The target is the protein component of ribonuclease P from Cytophagia, or possibly one domain of it. Its binding site combines strand and helix surfaces, and the binder is a nanobody of 118 residues. All structures and binding effects described here are computed, and none has been measured.

Target sequence: MNYRLPKSERLHADKLIKELFNEGSSFFLYPFKVQFIVKKDQGSGTSEVLFSVSKKKIKKAVGRNFVKRRMREAYRLNKGLIPSTAPAMCIGLIYVSSDLMEFSEIETKIIMALKKLASIVSEN

Starting nanobody: EVQLVESGGGLVQPGGSLRLSCTASGMIRSILRMGWYRQAPGNQRELAATISSDGSTNYADSVKGRFTISRDKNTVYLQMNSLKPEDTAVYYCHLKFRDPEGVQMGYWGQGTQVTVSS

Here is the predicted structure of the unmutated complex.
Amino acid sequence: MNYRLPKSERLHADKLIKELFNEGSSFFLYPFKVQFIVKKDQGSGTSEVLFSVSKKKIKKAVGRNFVKRRMREAYRLNKGLIPSTAPAMCIGLIYVSSDLMEFSEIETKIIMALKKLASIVSEN
Amino acid sequence: EVQLVESGGGLVQPGGSLRLSCTASGMIRSILRMGWYRQAPGNQRELAATISSDGSTNYADSVKGRFTISRDKNTVYLQMNSLKPEDTAVYYCHLKFRDPEGVQMGYWGQGTQVTVSS
Repeated sequence: MNYRLPKSERLHADKLIKELFNEGSSFFLYPFKVQFIVKKDQGSGTSEVLFSVSKKKIKKAVGRNFVKRRMREAYRLNKGLIPSTAPAMCIGLIYVSSDLMEFSEIETKIIMALKKLASIVSEN
Repeated sequence: EVQLVESGGGLVQPGGSLRLSCTASGMIRSILRMGWYRQAPGNQRELAATISSDGSTNYADSVKGRFTISRDKNTVYLQMNSLKPEDTAVYYCHLKFRDPEGVQMGYWGQGTQVTVSS
């Protein structure tokens, strides 16, 4: 099981981020808004992920960094829930709660979000 | 499960007109937005026009006054007037919809070629 989260799996291209939020798909699974694009028509590669914490909900950067670190760790440990046979995706995980949730709760919800993503991409 | 059928592209002289259409069908609970994006060779896909479920429209500056977007139920139309060579592109229908489970889905058509050449 590969638990690393290398730079190639981090979403940072400005135009792809713009497409993700404007033209992509999404669902809500508290405390996350999950944005995604399936890459199947643009050539498959490594999935890429963006982590974001709502400034409206958590105003101090220390709090946002607290949550963001836990999100990255939870994703890194659980990204294998999306099968390697599934098409690659661009994923945005946006935390929209004002609570500074502990790792175990964040991990539980990340697992649920990844399972839902796996279900969605397997239906094609 | 969801299908977009695009039509209306083709070859036209500068100053001419074309009307694109795109019909959405399948497992759609509600349509949130439909629109047209275009991609010229070597360029990135860019917005041309969108129409939201409340009827509000959004146009790229490069097409304002020349293109008109409209919608009738599950079909979106793009009336393209006063076409210029720089309008040459593949035009993609884009559908934003809510599926029966409440997921907001973005879905692209296969594209239709529009060529403006003398």

Numbering runs sequentially along each chain and follows no antibody scheme. The target's site includes strand residues Ser25, Ser26, Phe27 and Phe36, loop residues Gly24 and Asn124, and helix residues Lys15, Glu19, Asn22, Glu23, Lys116 and Ile120. Each mutant is made from, and compared with, the reference: the best design so far, initially the starting nanobody.

## Mutant 1

Do R33L in CDR1 and V103T and G106A in CDR3 make the nanobody bind better?

Prediction: No, it binds far worse. In the reference, binder Arg33 hydrogen bonds to the backbone of target Asn22, which a leucine side chain cannot do. Binder Val103 rests against target Phe27, Phe36 and Ile120, a nonpolar patch less suited to threonine's hydroxyl. Alanine adds a methyl where the backbone of binder Gly106 bonds to target Ser25. The mutant has no reliable bound pose, and any of these substitutions could be responsible.

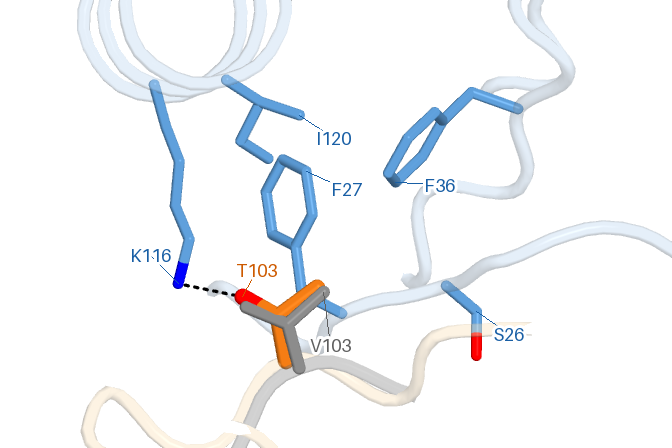
V103T near target Phe27, Phe36 and Ile120, with the old side chain gray, the new one orange and target residues blue. These views use one predicted model apiece and draw its polar contacts as dashes; the description keeps to bonds found in a majority of the models.

## Mutant 2

Does Q104S in CDR3 weaken or strengthen binding?

Prediction: It weakens binding greatly. Binder Gln104 pairs with target Ser26 through a hydrogen bond between their backbones. Serine has the same backbone groups, yet no convincing complex emerges. That contact cannot explain the loss, though a longer side chain may help hold this stretch in an extended shape.

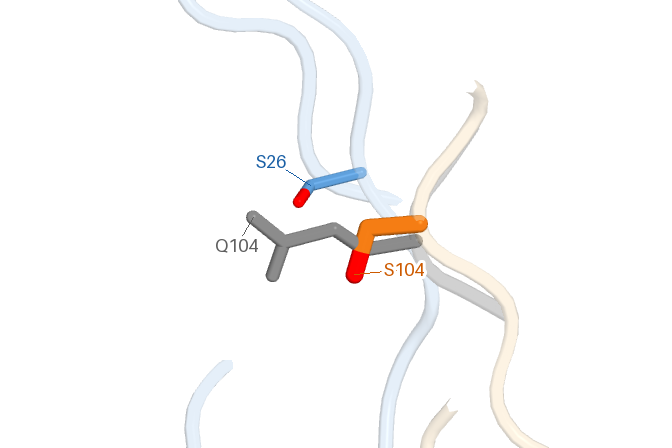
Q104S beside target Ser26.

## Mutant 3

Would G106Q in CDR3 hurt the nanobody's grip?

Prediction: Yes, it would weaken binding severely. The backbone of binder Gly106 bonds to target Ser25, whereas the glutamine mutant cannot be placed on the target with confidence. Glycine allows close approach and unusual backbone angles, and a side chain here probably interferes with one or both.

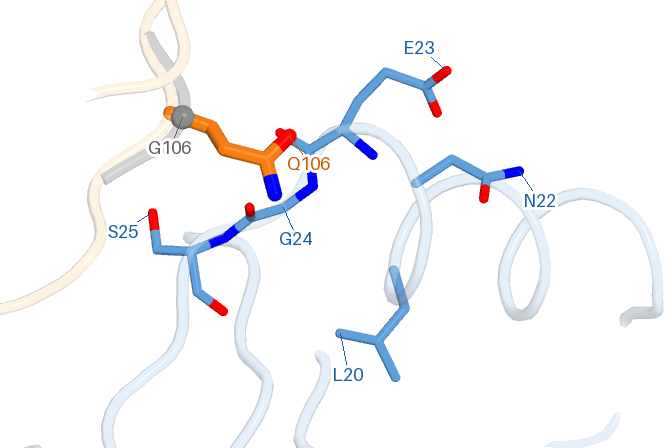
G106Q laid onto the reference pose, near target Glu23, Gly24 and Ser25.

## Mutant 4

Do R33I in CDR1 and Q104P in CDR3 improve binding?

Prediction: No, binding falls sharply. Isoleucine cannot reproduce the bond from binder Arg33 to target Asn22. Proline lacks an amide hydrogen and restricts the chain, making it an awkward partner for the backbone of target Ser26. No dependable pose is found, and the two effects cannot be separated.

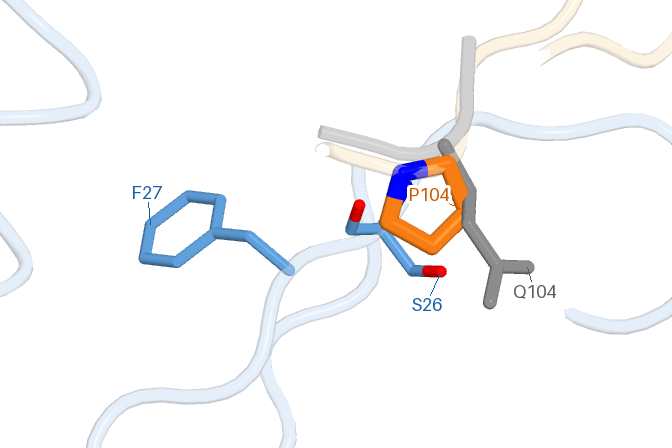
Q104P laid onto the reference pose, near target Ser26 and Phe27.

## Mutant 5

Does E101G in CDR3 weaken or strengthen binding?

Prediction: It strengthens binding. Neither glutamate nor glycine at binder position 101 makes a lasting contact with the target, so contacts do not account for the gain. Removing the charge or freeing the backbone may let the loop settle more comfortably. E101G is carried into the reference.

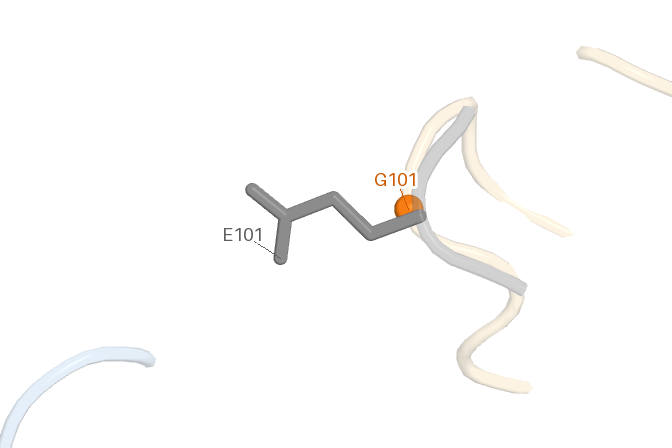
E101G, with no target residue close enough to be drawn.

## Mutant 6

Would R33T in CDR1, S52N in CDR2 and G101E in CDR3 hurt the grip?

Prediction: Yes, binding would be much weaker, with no trustworthy pose. Threonine is probably too short to reach target Asn22 as binder Arg33 does. Binder positions 52 and 101 have no persistent contacts in the reference, but G101E undoes the previous gain. Every mutant replacing Arg33 has fared badly, though always with other substitutions present.

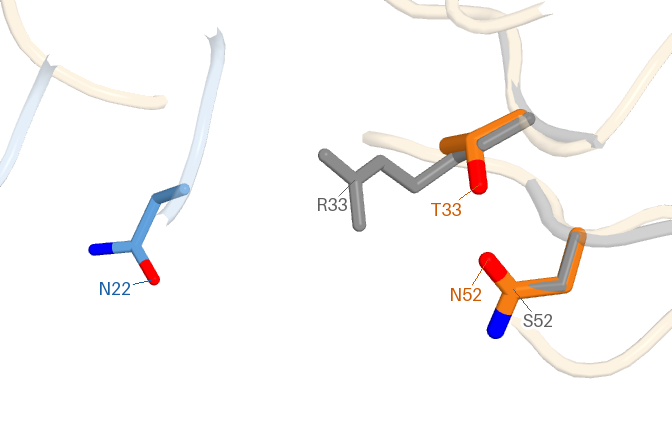
R33T and S52N laid onto the reference pose, with target Asn22.

## Mutant 7

Do Q104L and G106T in CDR3 make the nanobody bind better?

Prediction: No, it binds far worse. These binder positions use their backbones to hold target Ser26 and Ser25, respectively, and the mutant finds no clear way to dock. Branched threonine may crowd the space at Gly106, as glutamine seems to. Leucine also removes the polar tip of Gln104, but its share of the loss is unknown.

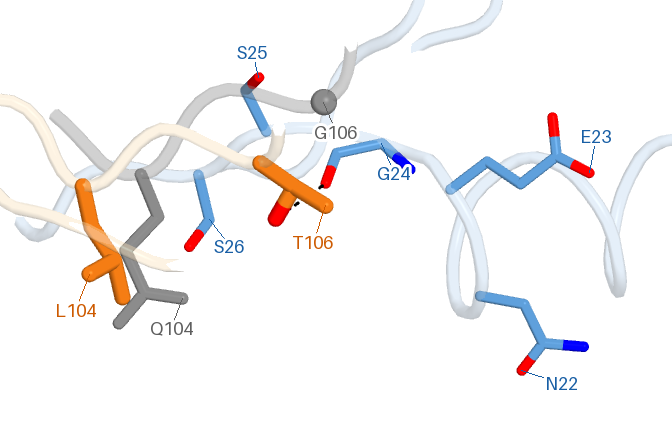
G106T and Q104L near target Glu23, Gly24, Ser25 and Ser26.

## Mutant 8

Do T57I in CDR2 and D99M in CDR3 weaken or strengthen binding?

Prediction: They strengthen it. Both replace polar side chains with nonpolar ones, and neither position consistently touches the target before or after. The contacts shift elsewhere: the backbone of binder Gly101 gains a hydrogen bond to target Lys116, and binder Met105 gains packing against target Ile120, while binder Val103 leaves target Phe36. This suggests that CDR3 sits differently, though neither substitution can be credited alone. Both join the reference.

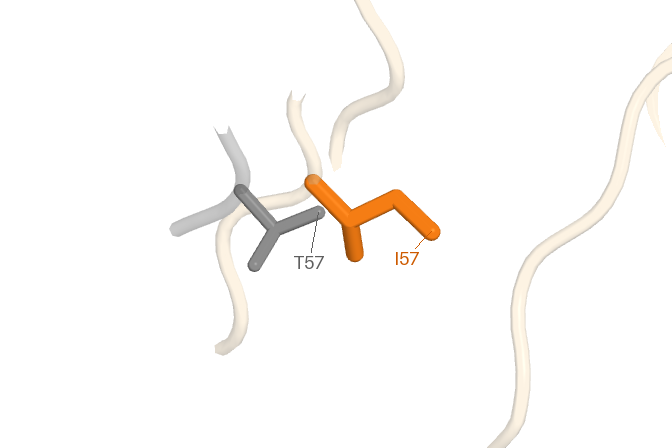
T57I, with no target residue near enough to show.

## Mutant 9

Would F97A and R98E in CDR3 hurt the grip?

Prediction: No, binding should hold steady. Neither binder position has a regular contact in either design, which may be why losing an aromatic ring and reversing a charge are tolerated together. A hydrogen bond from binder framework residue Trp108 to target Glu19 disappears with little apparent cost. The reference is unchanged.

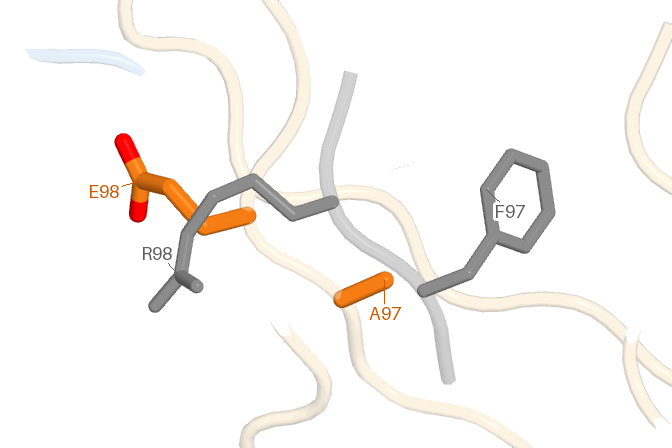
F97A and R98E, with no target residue within drawing range.

## Mutant 10

Do G101W and Q104L in CDR3 improve binding?

Prediction: No, binding drops steeply. In the reference, the backbones of binder Gly101 and Gln104 bond to target Lys116 and Ser26, respectively; the mutant has no credible pose. Tryptophan may be too bulky for this part of the loop. However, Q104L also appears in the much weaker mutant 7 and could be the cause.

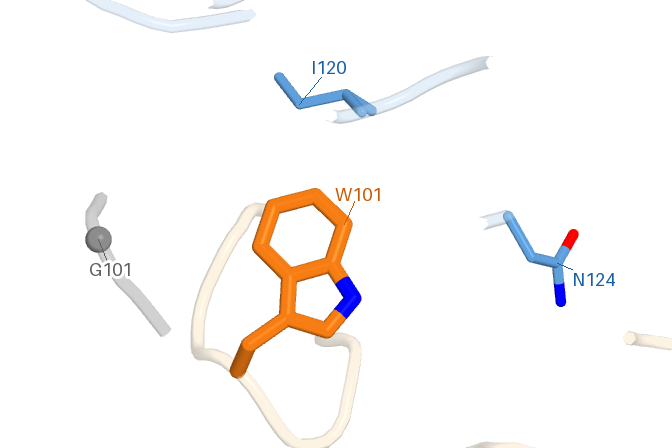
G101W laid onto the reference pose, near target Ile120 and Asn124.

## Mutant 11

Do S52N in CDR2 and F97A and Q104E in CDR3 weaken or strengthen binding?

Prediction: Neither; it stays about level. Binder Glu104, similar in size and shape to glutamine, keeps the backbone bond to target Ser26, and positions 52 and 97 still have no regular contacts. Binder framework residue Gln44 gains a hydrogen bond to target Lys15, while the bonds from binder Gly101 to target Lys116 and binder Trp108 to target Glu19 are lost. These changes may roughly offset one another, and the reference stays.

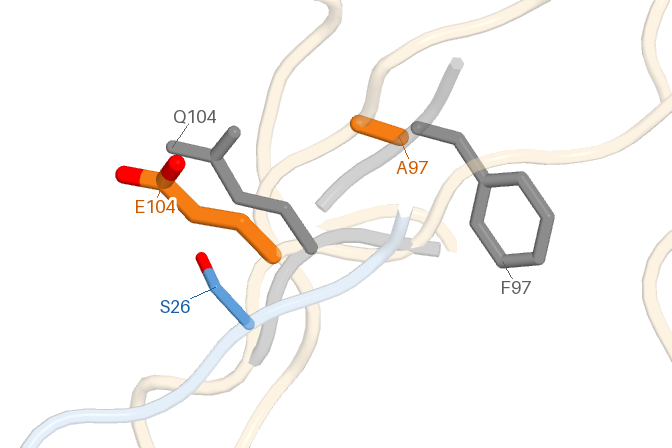
Q104E and F97A, shown with target Ser26.

## Mutant 12

Would F97A, R98E and Q104E in CDR3 hurt the grip?

Prediction: No, binding should remain much the same. This is mutant 9 plus Q104E, and its similar result suggests that glutamate stands in well for glutamine. Binder Glu104 still pairs with target Ser26, positions 97 and 98 remain uninvolved, and binder Trp108 again loses its bond to target Glu19. The reference is retained.

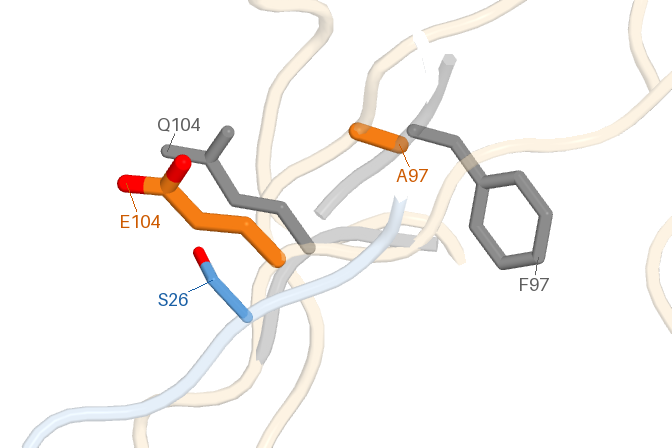
Q104E and F97A, with target Ser26 alongside.

## Mutant 13

Do V103I and M105K in CDR3 make the nanobody bind better?

Prediction: No, it binds much more weakly. In the reference, binder Val103 leans on target Ile120, and binder Met105 lies against target Ser25, Phe36 and Ile120. The mutant yields no reliable complex. Lysine would bring a charge into this largely nonpolar patch, a plausible cause, but isoleucine's extra carbon could also spoil the fit.

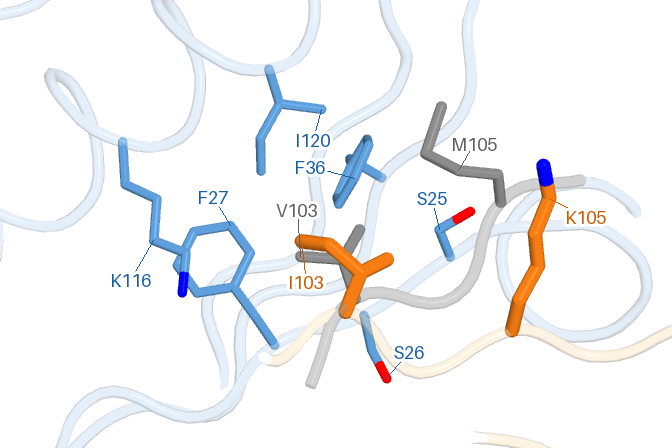
V103I and M105K near target Ser25, Phe27, Phe36 and Ile120.

## Mutant 14

Do G101M and Q104R in CDR3 weaken or strengthen binding?

Prediction: They weaken it. Binder Met101 keeps the backbone bond to target Lys116, and binder Arg104 keeps the one to target Ser26, so these contacts leave the decline unexplained. Reduced loop flexibility or an added positive charge facing a lysine-rich target might contribute. The reference stands.

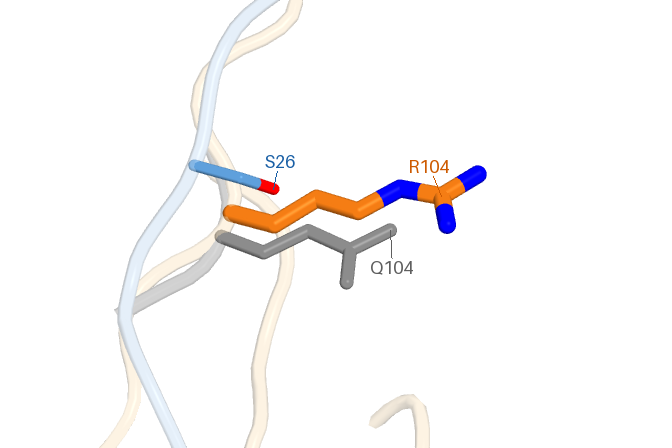
Q104R beside target Ser26.

## Mutant 15

Would F97A, P100R and Q104E in CDR3 hurt the grip?

Prediction: No, they would improve it. Binder Glu104 preserves the backbone pairing with target Ser26, while positions 97 and 100 make no sustained contact before or after. F97A and Q104E also occur in mutants 11 and 12, which show no gain, so replacing the rigid proline may be what helps. Those mutants carry other substitutions, however, and P100R is never tested alone. All three enter the reference.

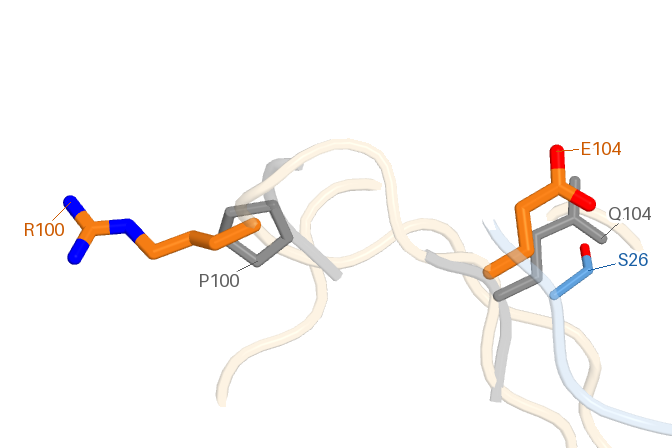
Q104E and P100R, shown with target Ser26.

## What the target favors

Mutant 15 is the best design overall, carrying T57I, F97A, D99M, P100R, E101G and Q104E. It is predicted to bind far better than the starting nanobody, with moderate confidence in the modelled interface.

Final nanobody: EVQLVESGGGLVQPGGSLRLSCTASGMIRSILRMGWYRQAPGNQRELAATISSDGSINYADSVKGRFTISRDKNTVYLQMNSLKPEDTAVYYCHLKARMRGGVEMGYWGQGTQVTVSS

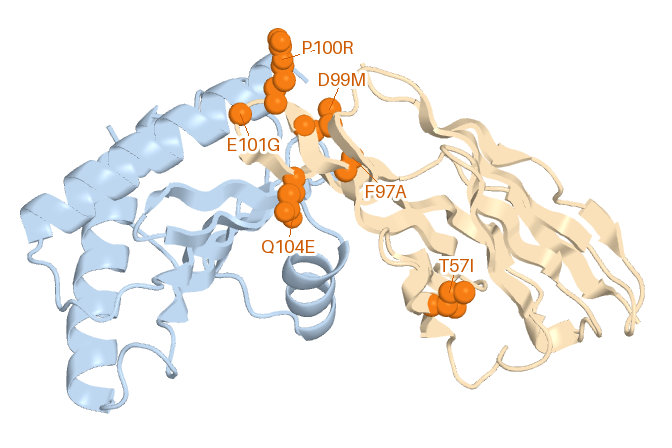
The whole final complex, with the target pale blue, the binder pale orange and side chains that differ from the start as orange spheres.

The predictions favor a CDR3 that lies along the target's strand, with the backbones of binder positions 104 and 106 bonded to target Ser26 and Ser25. Position 104 does best with glutamine or glutamate, and position 106 with glycine. Between and beside them, nonpolar side chains suit the target: binder Val103 meets target Ile120, and binder Met105 meets target Ser25 and Phe36.

Polar and aromatic groups hold the neighboring surface. Binder Arg33 and Lys96 bond to the backbones of target Asn22 and Gly24. Binder Tyr37, His94 and Trp108 surround target Glu23, and binder Gln44 rests on target Lys15. Of these, only Arg33 is varied, and never alone, so keeping them is a cautious choice.

The predicted gains all involve substitutions at positions that had no direct contact, chiefly binder residues 99 to 101, with glycine favored at 101. The clearest things to avoid are serine at 104 and glutamine at 106. Combined substitutions also warn against other side chains at 106, proline or leucine at 104, replacing Arg33, and putting polar or charged groups at 103 and 105.